Side-chain replacements in a nanobody against HypA

The starting design is a 123-residue nanobody that sits across a helix and a neighbouring strand of HypA, a hydrogenase maturation factor from Actinomycetota.

Target sequence: MHELAVTESIASICLKHAEQNGAHRIVRVNIKLGEMAGIVDHYVSFYWDMVTKDTVAEGAQLNFIKIPIRAFCPHCNKEFAVKEFDLICPECCKGDGELVSGREFLVESIEIE

Starting nanobody: QVQLVESGGGLAKPGGSLRLSCVATGTISGNYYIGWYRQAPGKDRELVAEINSRGSTKYADSVKGRFTISRDDAKNAVYLQMSDLKSEDTAVYYCNIQVNTGRGGIIDIEDYWGQGTRVTVSS

With each chain numbered sequentially, the binder's CDR3 pairs with target strand residues E108 to I112 through the backbones of G105, I107 and I109. On the helix, target K16, H17, Q20 and N21 meet the binder's N31, Y32 and Y33 from CDR1, E50 from CDR2, and Q98 and N100 from CDR3. Structures and outcomes alike are computed here, and none comes from an assay. Each step makes one replacement in the template, meaning the best design so far.

1. Y32Q renders the binder no more or less sticky toward the target, by prediction. Y32 makes a backbone hydrogen bond with target Q20, while glutamine keeps no steady contact. That CDR1 link appears dispensable, but the template retains tyrosine.

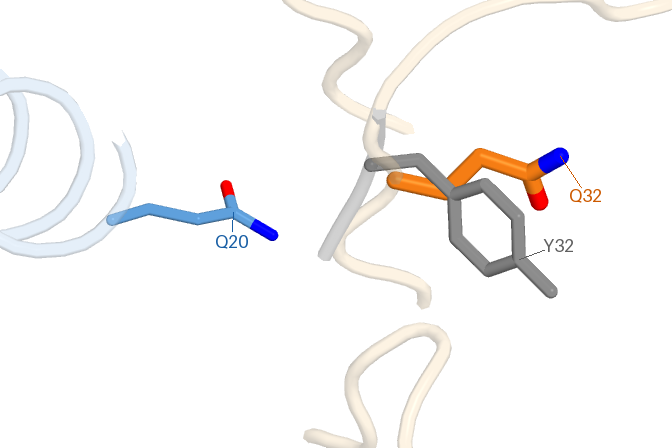
Y32Q beside target Q20, with the old side chain gray, the new one orange and target residues blue. Dashes in these pictures mark polar contacts in a single prediction; the text follows the consensus of the predictions, so the two can differ.

2. With I109F, the binder is predicted to bind far less readily. I109 rests against target H17 and V107, between helix and strand, while its backbone pairs with E108. The variant cannot be placed with confidence, perhaps because a rigid ring does not fit that space.

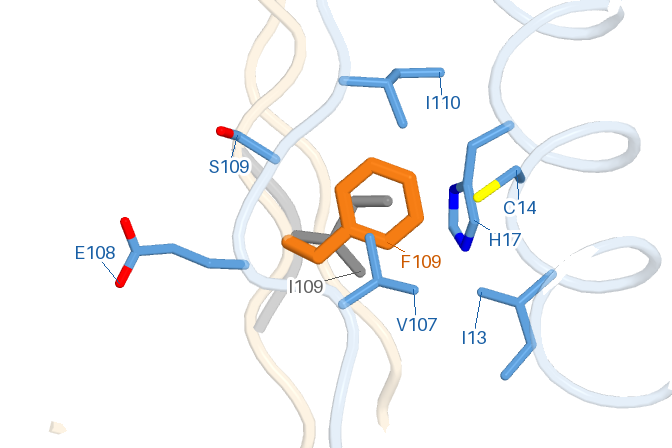
I109F among target I13, H17 and V107 to I110.

3. The Y33T variant is expected to engage the target less strongly than the template does. Tyrosine lies across target K16, H17 and Q20 and hydrogen-bonds to the K16 backbone. Threonine still touches K16 and finds a hydrogen bond to Q20, but that seems a poor exchange for the ring's broad cover of the helix. Y33 stays.

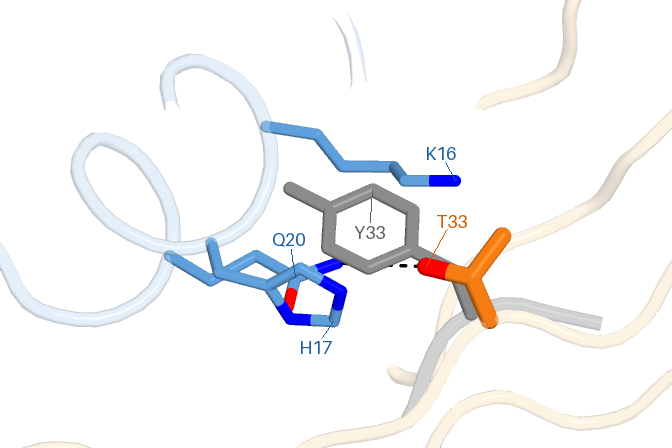
Y33T with target K16, H17 and Q20.

4. G105R leaves the binder's predicted stickiness about the same. The backbone bond to target I112 survives, and arginine leans on target E111 and forms a salt bridge with it. An exposed ion pair may only repay the cost of shedding water and ordering a long side chain. The template keeps glycine.

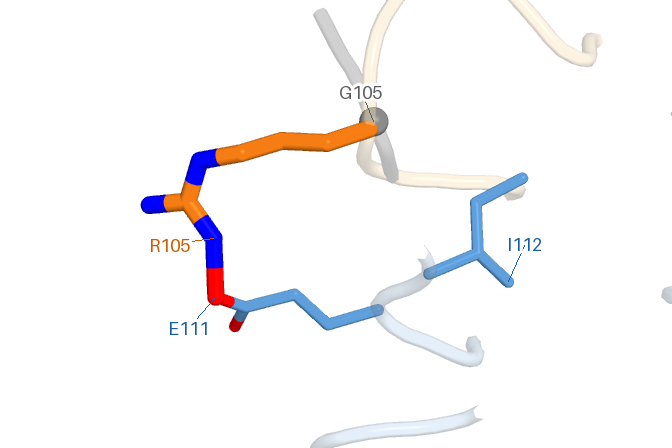
G105R with target E111 and I112.

5. Carrying I106L, the binder is computed to bind much less readily. I106 only grazes target S109, I110 and E111, yet leucine leaves no reliable model of the complex. Such light contacts do not explain the loss. Possibly isoleucine, whose β-branching favors extended backbone, holds CDR3 in shape for pairing.

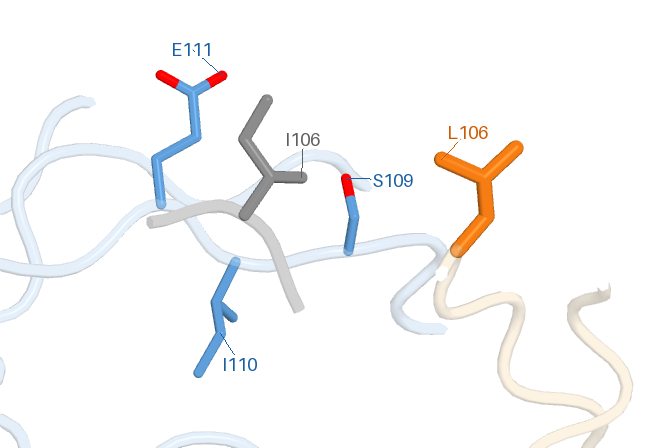
I106L laid onto the template's pose, beside target S109, I110 and E111.

6. The E50W variant is predicted to engage the target more weakly than the template. The salt bridge from E50 to target K16 is lost, and the binder settles elsewhere, with tryptophan against target L4 and E8. This suggests that the acid helps fix the original orientation.

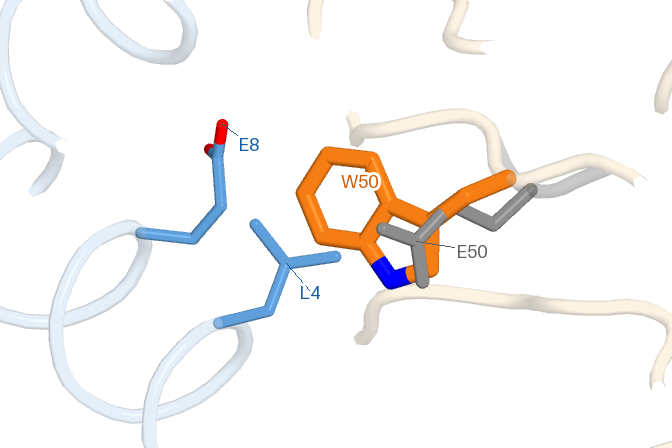
E50W with target L4 and E8, the old binder laid onto the new pose.

7. N100T makes the binder about as sticky as before in the model. Asparagine hydrogen-bonds to target H17, Q20 and N21, whereas threonine merely rests against H17. Those bonds apparently add little, perhaps because water serves these polar groups equally well. N100 remains in the template.

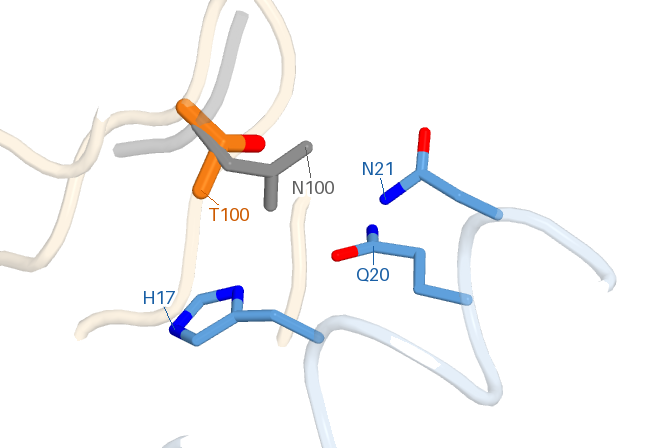
N100T with target H17, Q20 and N21.

8. With D111I, the binder is expected to bind more readily. The CDR3 aspartate has no steady partner on the target. Isoleucine brushes target I13, and the binder's I109 now packs against I13 too. Trading a charge for hydrocarbon probably lets a small nonpolar cluster close around this helix residue. The variant becomes the template.

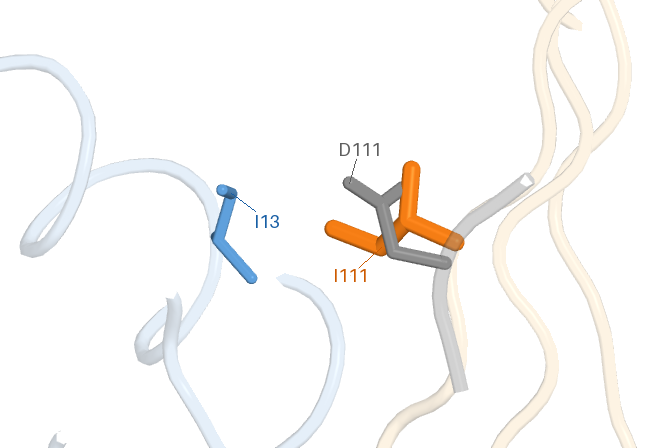
D111I beside target I13.

9. The I107Y variant is computed to engage the target far less strongly than the new template. I107 nestles among target N21, I110 and I112, its backbone paired with I110. Tyrosine yields no trustworthy arrangement, and I suspect its ring is too large to let the two backbones meet.

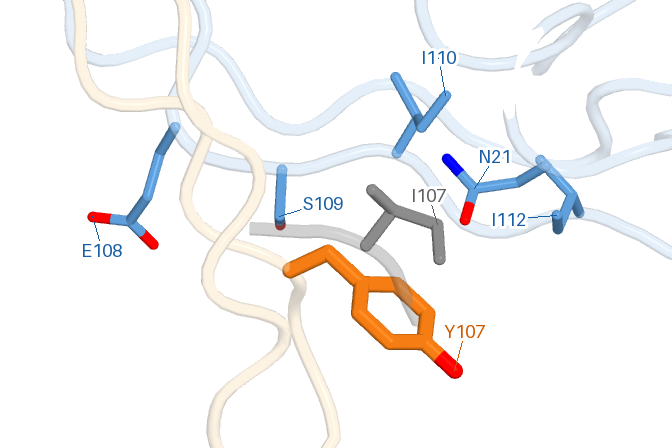
I107Y laid onto the template's pose, near target N21, I110 and I112.

10. E50K renders the binder much less sticky, as modelled. It puts a positive charge where the acid paired with target K16, and the binder moves, with K50 bridging to target D86 instead. Like tryptophan, lysine loses the original pose, which supports a need for negative charge opposite K16.

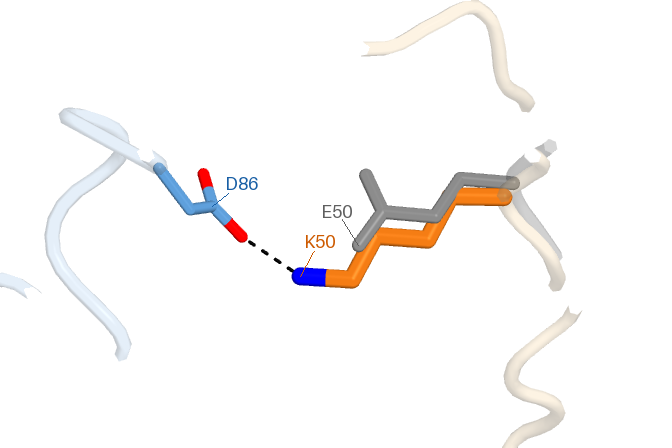
E50K with target D86, the old binder laid onto the new pose.

11. Given Q98L, the binder is predicted to bind far less readily. In this template Q98 hydrogen-bonds to target H17. Leucine cannot, and the model no longer finds a convincing placement. A likely cost is leaving the histidine covered but without its polar partner.

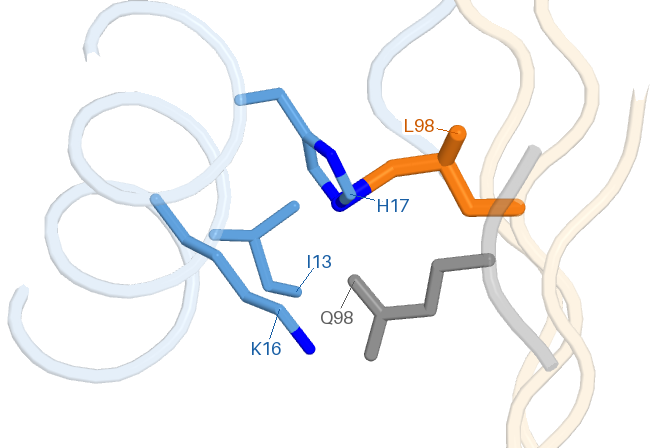
Q98L with target I13, K16 and H17.

12. The I109H variant is expected to engage the target much more weakly than the template. I109 now contacts target I13, H17 and I110, still pairing with the E108 backbone. With histidine the binding geometry becomes uncertain, as it does with phenylalanine. Since a polar and a nonpolar ring both fare badly, shape is the likelier problem.

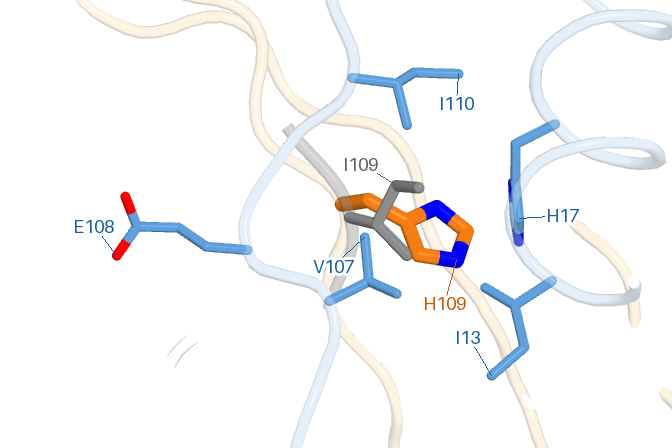
I109H laid onto the template's pose, among target I13, H17, V107, E108 and I110.

13. I111K brings a large drop in predicted stickiness. Lysine skims target I13 much as isoleucine does, but the binder's I109 loses I13 and touches target V107 instead. Both charged residues seen at binder position 111 leave I109 off I13, so this position may matter mainly through its neighbour. I111 stays.

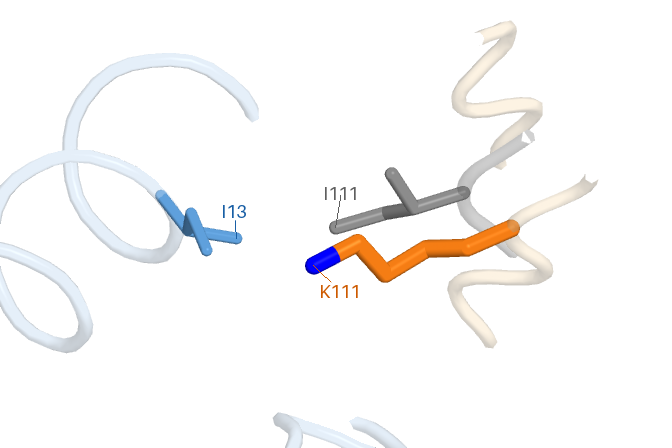
I111K beside target I13.

14. With G102R, the binder is computed to bind more readily. Glycine at this CDR3 position makes no lasting contact, while arginine reaches far enough to hydrogen-bond to the backbone of target N21. A backbone carbonyl near the end of a helix is a natural partner for arginine, which may explain the gain. The template now carries R102 as well as I111.

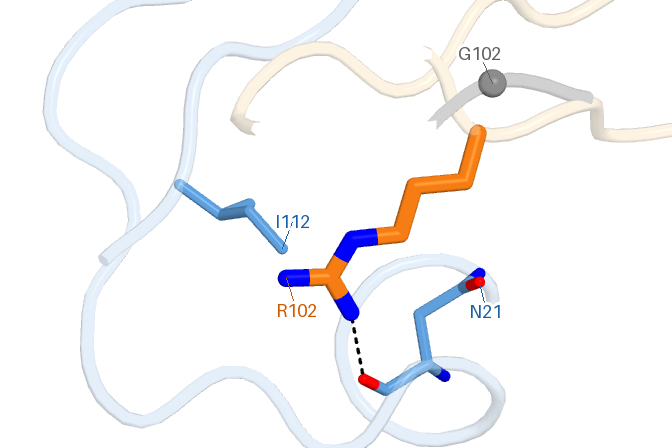
G102R with target N21 and I112.

15. The Q98R variant is predicted to engage the target far less strongly than that template. Glutamine hydrogen-bonds here to target K16 and H17, whereas arginine lies against I13 without those bonds. The binder's I109 and I111 both lose I13, its S53 loses a hydrogen bond to Q20, and its K58 comes close to the like-charged target K16. Taken with leucine, this suggests the site needs a modest, neutral polar side chain.

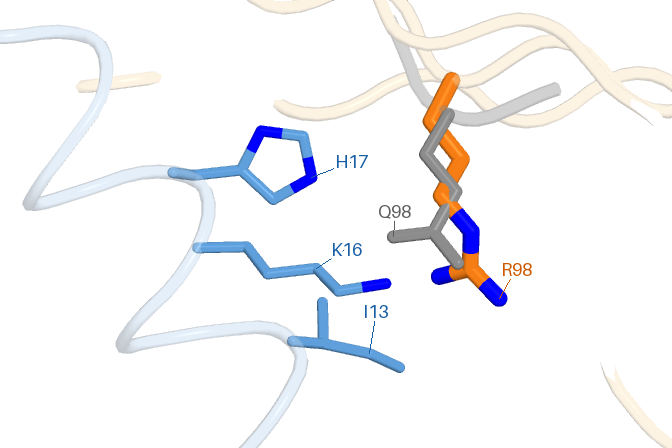
Q98R with target I13, K16 and H17.

16. I107V leaves the binder no more or less sticky, by prediction. Valine keeps the contacts with target N21, I110 and I112 and the backbone pairing, and the binder's R102 gains contact with I112. Unlike tyrosine, a smaller β-branched residue seems to fit. With no clear gain, I107 stays.

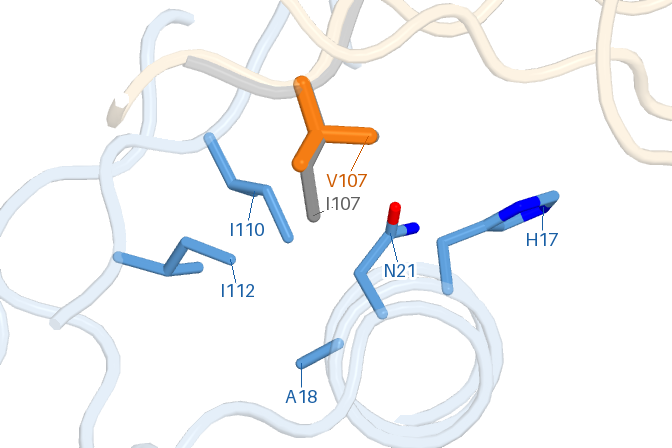
I107V among target H17, A18, N21, I110 and I112.

The best design is the template from step 14, carrying D111I and G102R. Its interface is modelled with confidence, and it is predicted to bind far better than the starting nanobody.

Final nanobody: QVQLVESGGGLAKPGGSLRLSCVATGTISGNYYIGWYRQAPGKDRELVAEINSRGSTKYADSVKGRFTISRDDAKNAVYLQMSDLKSEDTAVYYCNIQVNTRRGGIIDIEIYWGQGTRVTVSS

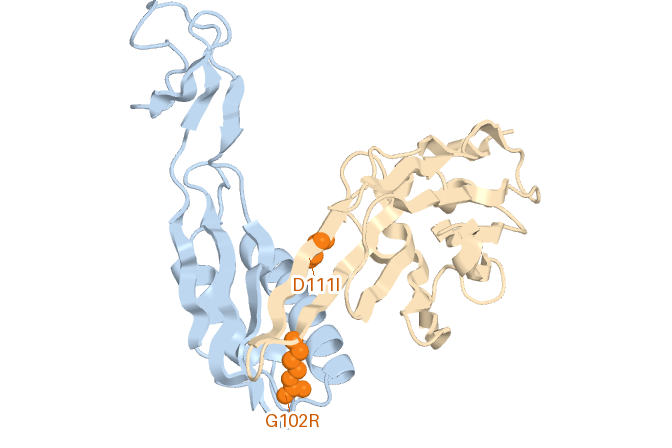
The final complex, with the target pale blue, the binder pale orange and the replaced side chains, R102 and I111, as orange spheres.

Against this target, the predictions favor a CDR3 that pairs with the HypA strand and presents compact, branched hydrocarbon: isoleucine at binder positions 106 and 109, isoleucine or valine at 107, and isoleucine at 111 beside target I13. Along the helix they favor the ring of Y33, an acid at 50 opposite target K16, glutamine at 98 for target H17, and arginine at 102 reaching the N21 backbone. Binder positions 32, 100 and 105 tolerate the replacements tried, so a hydrogen bond or salt bridge alone is no promise of a gain. The predictions argue against rings at 107 or 109, leucine at 106, charge at 111, leucine or arginine at 98, shrinking Y33, and giving up the acid at 50.